The nanobody studied here covers a patch of Ribonuclease HII from Actinomycetota made up of one end of a helix, parts of the nearby strands and the loops around them. This surface mixes aromatic and aliphatic side chains with polar and charged ones.

Target sequence: MDFSKYTIAEIKTMLDQAGASERARLVSRLGNDPRQGVQRIVTSYHNEIKRFEAEDMRQKELSKYERAIHKQGFTLVAGADEAGRGALAGPIVAAAVILPKNAKIHGLRDSKLLSAEQREDLYGKIVNVAVAWKAARIEHHQIDAHGIQWANLQSLERAILGLEPGPDYVLLDAFDIKTLEIPHLAIVKGDRLSLSIAAASVIAKVTRDRIMREYHKDYPAYGFDRHKGYGTQPHIRALEECGISPIHRTCFMPVAGYEQLGLM

Starting nanobody: QVQLQESGGGLVQAGGSLRLSCTTSGFTFRIGAESWFRQAPGEEREFVGRIIRVGDRTRYADSVKGRFTISRDNAKNTFYLQMNSLKTEDTAVYYCAAILANSLNLYWGQGTQVTVSS

The predicted pose of the binder on its target:
Amino acid sequence: MDFSKYTIAEIKTMLDQAGASERARLVSRLGNDPRQGVQRIVTSYHNEIKRFEAEDMRQKELSKYERAIHKQGFTLVAGADEAGRGALAGPIVAAAVILPKNAKIHGLRDSKLLSAEQREDLYGKIVNVAVAWKAARIEHHQIDAHGIQWANLQSLERAILGLEPGPDYVLLDAFDIKTLEIPHLAIVKGDRLSLSIAAASVIAKVTRDRIMREYHKDYPAYGFDRHKGYGTQPHIRALEECGISPIHRTCFMPVAGYEQLGLM
Amino acid sequence: QVQLQESGGGLVQAGGSLRLSCTTSGFTFRIGAESWFRQAPGEEREFVGRIIRVGDRTRYADSVKGRFTISRDNAKNTFYLQMNSLKTEDTAVYYCAAILANSLNLYWGQGTQVTVSS
């Protein structure tokens, strides 16, 4: 085919409108075109394909646990993770997510590597494709009454057992639930190693962040919209100036210290 | 020394029924699920059904739904596959399997032959 009859803009339109196999064929033929503008289009296409293939391969690596489990006849595989275990205020939130077999969610990775905007976007993608998902929260006063270890396990178990349909197998980030009667595996740094755990980490984090932004409206002096209840310097200064709020975890240091000593 | 042992295989006419048993021993941690698989000559091993300990939830391959039932007797460390309305295509070596609640890998029995004659 003689492409010399077409402008650079016409060639770009041909490529944009072509199906994947026709586009690849056209790009291969365009590799011989002497025009720099055409070569720039060819390079851009190849770079886009490289980025897509790299992300696709990353998704395949991230789903290794799920694929191994699926091969053993388990079809409803949940990932679970929590957010807020170390915060001085507010609830702990756990999430559990069942993704479809062979799910790919481009961009999904551990929530710590994502911006707040990226997490919100991925939250929307996850809930749209999930077979099932559930979030569960344990409030600060229950954390005070029963301890953080109990609250962590309870929130995870409630999220998992609340899934409909229920899972056949569960992948957990870091903390094992030895009493869970569903087949399961705790994976150290599981949000980096399992697509399902990564999805759960995003759901848990976004859910908790939304809760803390709502608490900021009730208790604006502390800065919950920014630090989400974690022990940052602004949060510590707010405790010194305003004392504890009704949602602070009074069993946690330094919160317990301010309660005992009273406000300065 | 984890061990699983199948029993109850044999020859049965099409339309008939058969009950397989699997006795488990030597598990050092709680079993999370019990499963049945089968393998016909020249074919890969295929999933038949599973019972998950929580709520005794069962799952079956489409080819056996409504005809096969898995059950468990914890007092005897035994689980069962009740096979009804048997077809000639159900002819296979049947394997029981179990997975610990905190494990990725199945433990397997030795297999028992089921032959369904027309």

Nothing was tested in the laboratory: all structures and effects on binding are a model's predictions. Residues are numbered sequentially along each chain, not by an antibody scheme. Each design is built on and compared with the baseline, the best design so far, beginning with the starting nanobody.

## Design 1: Ala101→Arg

In the binder's CDR3 loop, Ala101 hydrogen-bonds through its backbone to the target's His184, a strand residue. What does Ala101→Arg do?

The modelled interface improves greatly, and this design becomes the baseline. Arg101 keeps the backbone bonds and lies against the target's Glu181. Elsewhere, binder Leu104 reaches target Tyr65, while binder Arg30 and Ala33 lose contacts. A side chain larger than alanine may fit this surface better, though the contacts only partly explain the gain.

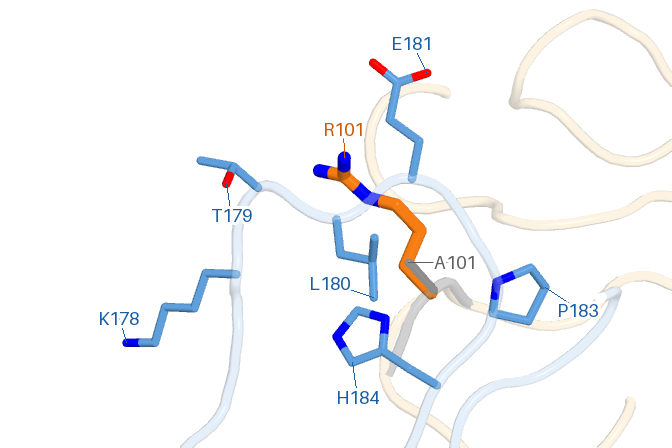
Ala101→Arg near Glu181 and His184, with the old side chain gray, the new one orange and target residues blue. These views use one predicted model apiece and draw its polar contacts as dashes; the text goes by what most predictions agree on, which may be fewer bonds.

## Design 2: Ile99→Trp and Asn102→Met

Also in CDR3, Ile99 rests on the target's Phe74 and Pro183, while Asn102 hydrogen-bonds to target Asp176 and touches His184. How do Ile99→Trp and Asn102→Met fare together?

They are predicted to diminish binding sharply, and neither is kept. The binder cannot be placed reliably, so its new contacts are unknown. Crowding by tryptophan or loss of asparagine's polar group could be responsible, but the effects cannot be separated here.

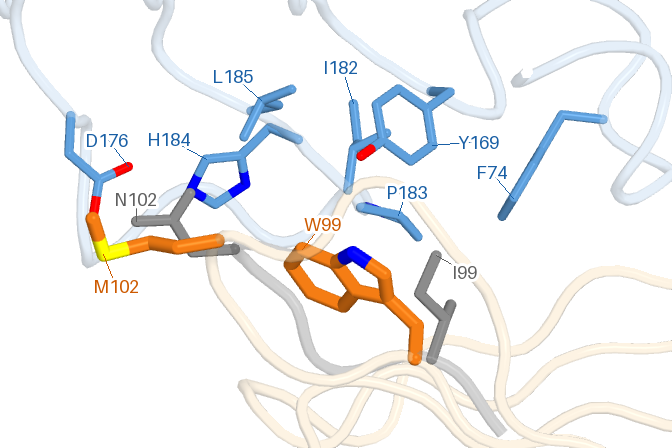
Ile99→Trp and Asn102→Met with target Phe74, Asp176, Pro183 and His184.

## Design 3: Arg101→Pro

The baseline's Arg101 touches target Glu181 and bonds through its backbone to His184. What follows from Arg101→Pro?

Predicted binding is about the same, so arginine stays. Proline, which lacks a backbone NH, only grazes His184. However, binder Arg30, Ala33 and Asn102 now pack against target Glu181, Pro183 and Asp176, respectively, which may compensate. A positive charge at position 101 appears dispensable.

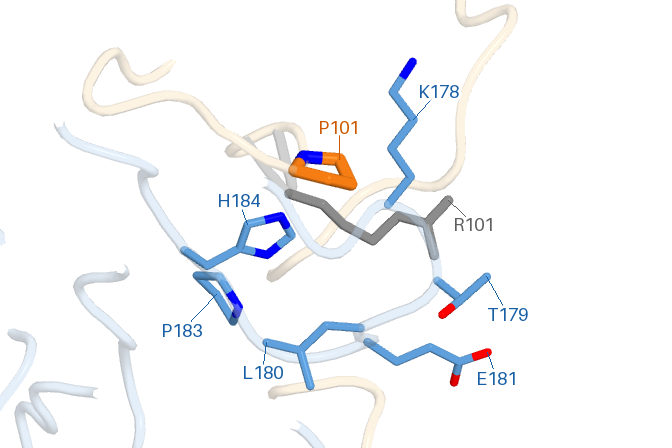
Arg101→Pro beside target Glu181, Pro183 and His184.

## Design 4: Leu104→Asn

Leu104 in CDR3 leans on Tyr65 and Ile69 of the target's helix, and its backbone bonds to Gln72. Does Leu104→Asn matter?

The modelled interface holds roughly steady, and the baseline is unchanged. Asn104 keeps the Gln72 bond, adds a backbone bond to target Tyr169 and touches Leu185. These strand contacts may offset the lost helix packing.

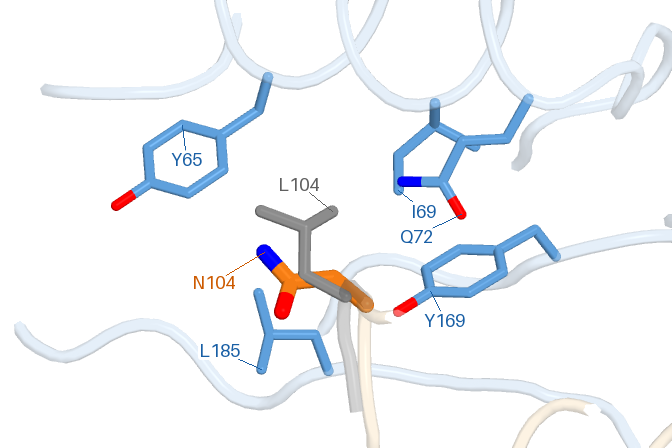
Leu104→Asn among target Tyr65, Ile69, Gln72, Tyr169 and Leu185.

## Design 5: Gly32→Tyr and Leu106→His

Gly32 in CDR1 just brushes the target's Glu181 and Pro183, and Leu106 in CDR3 sits against its Gln72. What happens with Gly32→Tyr plus Leu106→His?

The modelled interface deteriorates severely, and both are dropped. No dependable binding arrangement emerges. Tyrosine may need room that glycine does not, or histidine may replace leucine's packing poorly; neither can be singled out.

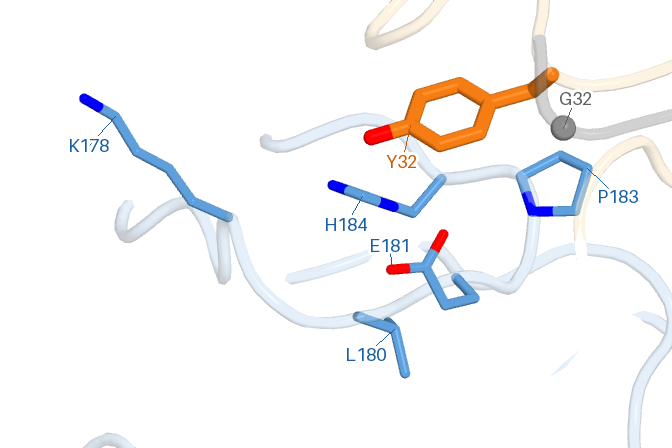
Gly32→Tyr near target Glu181 and Pro183.

## Design 6: Leu106→Thr

Binder Leu106 offers a nonpolar surface to target Gln72. How does the smaller, polar side chain of Leu106→Thr compare?

It is predicted to diminish binding greatly, so leucine remains. Thr106 hydrogen-bonds to Gln72, while binder Arg50 loses its bond to that residue's backbone and gains a salt bridge with target Asp168. The new polar contacts apparently cannot replace what is lost, perhaps because they must compete with water.

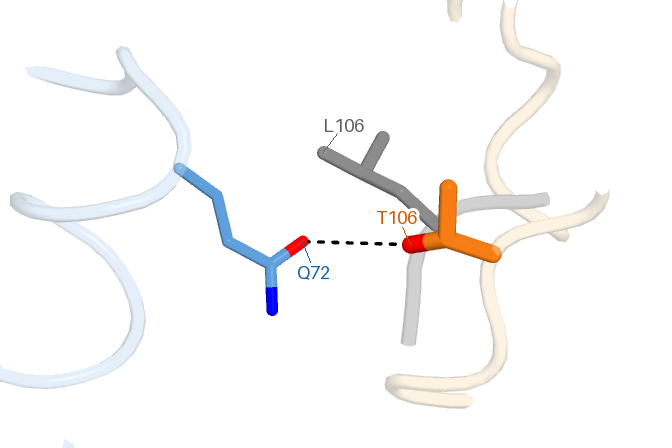
Leu106→Thr next to target Gln72.

## Design 7: Ile99→Lys

Binder Ile99 contacts the rings of target Phe74 and Pro183. What is the effect of Ile99→Lys?

The modelled interface deteriorates markedly, and the baseline stands. Lys99 still touches Phe74, reaches target Tyr169 and bonds to Gln72, but leaves Pro183. Binder Arg59 loses its salt bridge with target Asp168, although other contacts appear. A likely cost is placing a charge where a compact hydrophobic group sat against nonpolar rings.

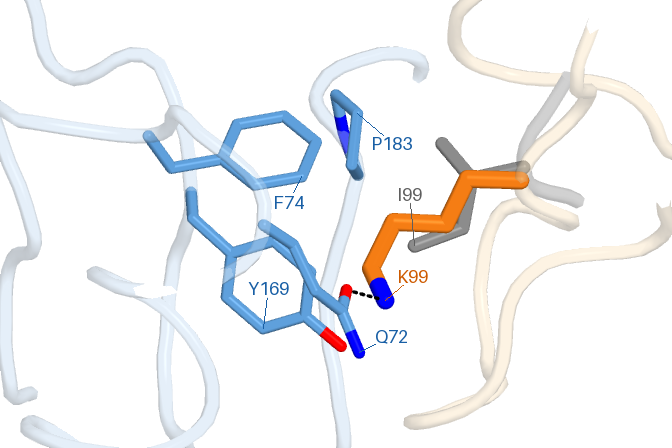
Ile99→Lys with target Gln72, Phe74, Tyr169 and Pro183.

## Design 8: Arg50→Thr

Arg50 in CDR2 hydrogen-bonds to the target's backbone at Gln72 and Gly73 and lies along Phe74. Where does Arg50→Thr lead?

Predicted binding diminishes steeply, and arginine is retained. The model finds no trustworthy placement for the binder. Threonine is probably too short to reach the backbone carbonyls where the helix gives way to a loop.

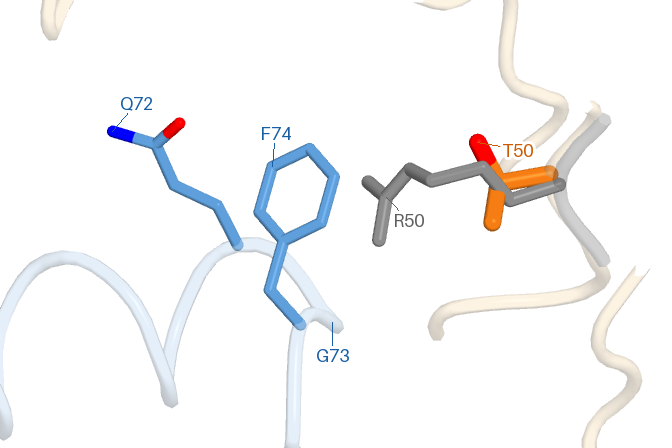
Arg50→Thr by target Gln72, Gly73 and Phe74.

## Design 9: Arg101→Lys

Binder Arg101 lies against target Glu181, with its backbone bonded to His184. What comes of Arg101→Lys, which preserves the charge?

Little changes in predicted binding, and Arg101 stays. Lys101 keeps the backbone bonds and forms a salt bridge with Glu181. Since arginine, lysine and proline perform alike, charge pairing here seems to add little.

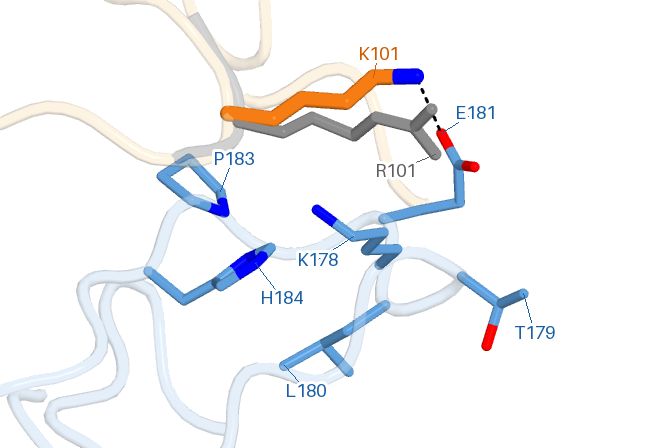
Arg101→Lys near target Glu181 and His184.

## Design 10: Ala33→Ile

Ala33 in CDR1 makes only glancing contact with target Pro183. How does the interface respond to Ala33→Ile?

In the model it deteriorates badly, so alanine is kept. The complex is too uncertain for contacts to be read. A branched side chain may crowd the target or the binder's own loops, since light contact need not mean spare room.

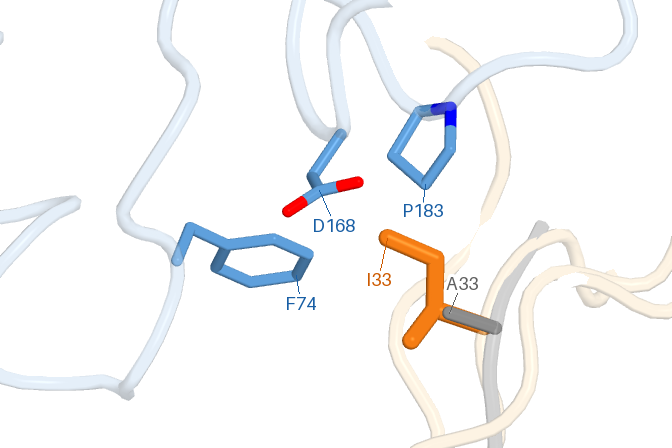
Ala33→Ile, overlaid on the baseline's pose, with target Phe74, Asp168 and Pro183.

## Design 11: Asn102→Trp

Binder Asn102 bonds to target Asp176 and rests against His184. What does Asn102→Trp bring?

This substitution is predicted to diminish binding by a wide margin and is discarded. Trp102 loses the Asp176 bond and scarcely meets His184, while binder Leu104 slips off target Tyr65. The large ring may fit poorly and shift CDR3.

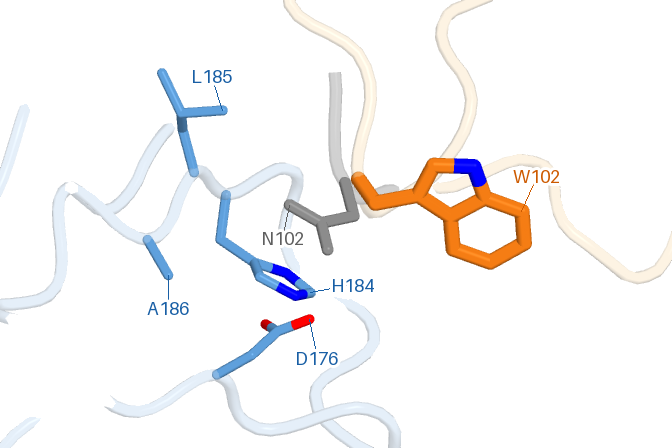
Asn102→Trp beside target Asp176, His184 and Leu185.

## Design 12: Arg59→Thr and Leu104→Ile

Arg59 in CDR2 forms a salt bridge with target Asp168. Binder Leu104 touches target Tyr65 and Ile69, with a backbone bond to Gln72. What results from combining Arg59→Thr and Leu104→Ile?

The pair is predicted to boost binding, and both enter the baseline. Thr59 has no consistent target contact. Ile104 keeps Ile69 and Gln72, trades Tyr65 for Leu185 and adds a backbone bond to target Tyr169. Binder Arg57 also gains a bond to the backbone of target Gly166. Isoleucine may bridge helix and strand well, but neither substitution is tested alone, so the credit belongs to the pair.

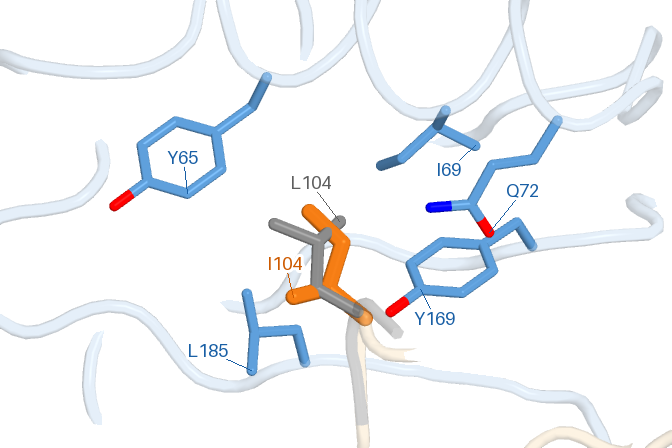
Leu104→Ile among target Tyr65, Ile69, Gln72, Tyr169 and Leu185.

## Design 13: Ser103→Ala

Ser103 in CDR3 makes backbone hydrogen bonds to target Tyr169 and His184. Does Ser103→Ala make a difference?

The modelled interface is essentially unchanged, and serine stays. Ala103 makes the same bonds, which suggests that the hydroxyl contributes little.

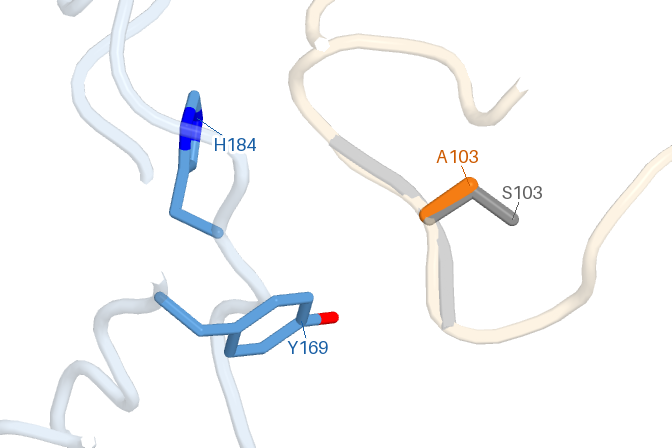
Ser103→Ala with target Tyr169 and His184.

## Design 14: Ile52→Leu

Ile52 in CDR2 sits against target Asp168. What does swapping isomers, Ile52→Leu, do?

The modelled interface improves, making this the baseline. Leu52 retains Asp168 and also reaches target Pro183. Branching farther from the backbone probably lets it meet the proline ring.

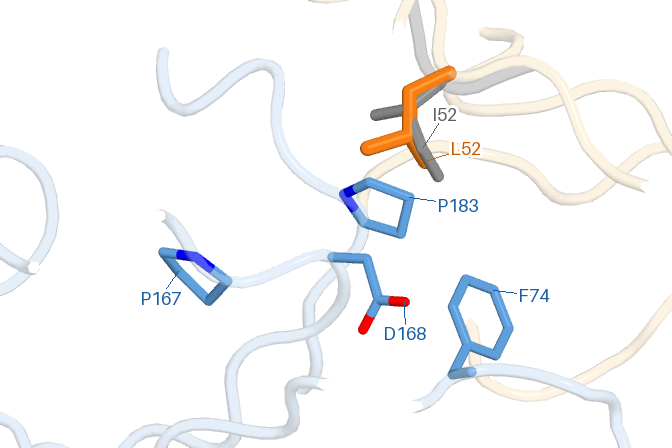
Ile52→Leu near target Phe74, Asp168 and Pro183.

## The resulting nanobody

Design 14 is the best overall, with predicted binding far stronger than at the start. It carries Ile52→Leu, Arg59→Thr, Ala101→Arg and Leu104→Ile.

Final sequence: QVQLQESGGGLVQAGGSLRLSCTTSGFTFRIGAESWFRQAPGEEREFVGRILRVGDRTTYADSVKGRFTISRDNAKNTFYLQMNSLKTEDTAVYYCAAILRNSINLYWGQGTQVTVSS

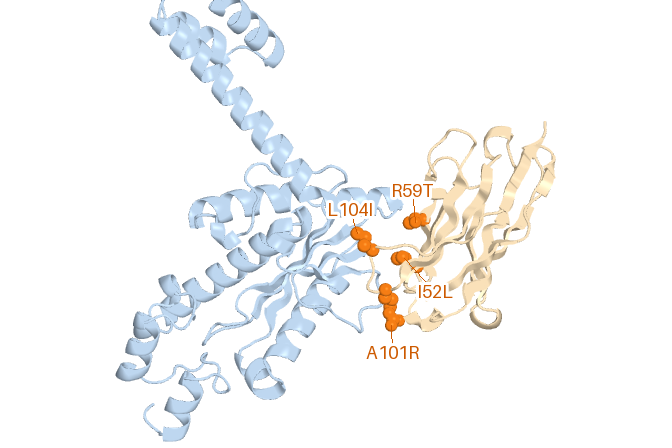
The whole final complex, with the target pale blue, the binder pale orange and side chains that differ from the start as orange spheres.

The predictions favor medium-sized aliphatic side chains on the binder: Ile99 against target Phe74 and Pro183, Leu52 against Asp168 and Pro183, and Leu106 against Gln72. They also favor a long hydrogen-bond donor, Arg50, reaching the target's backbone at Gln72.

The CDR3 backbone bonds to target His184, Tyr169 and Gln72, and several of its side chains can vary. Binder position 101 does similarly with arginine, lysine or proline, all preferable to alanine, and 103 accepts serine or alanine. Position 104 tolerates asparagine, while isoleucine there is favored together with Thr59.

The models disfavor lysine at binder position 99, threonine at 50 or 106, and the added bulk of isoleucine at 33 or tryptophan at 102. On this surface, they reward a close fit more consistently than an extra salt bridge or hydrogen bond.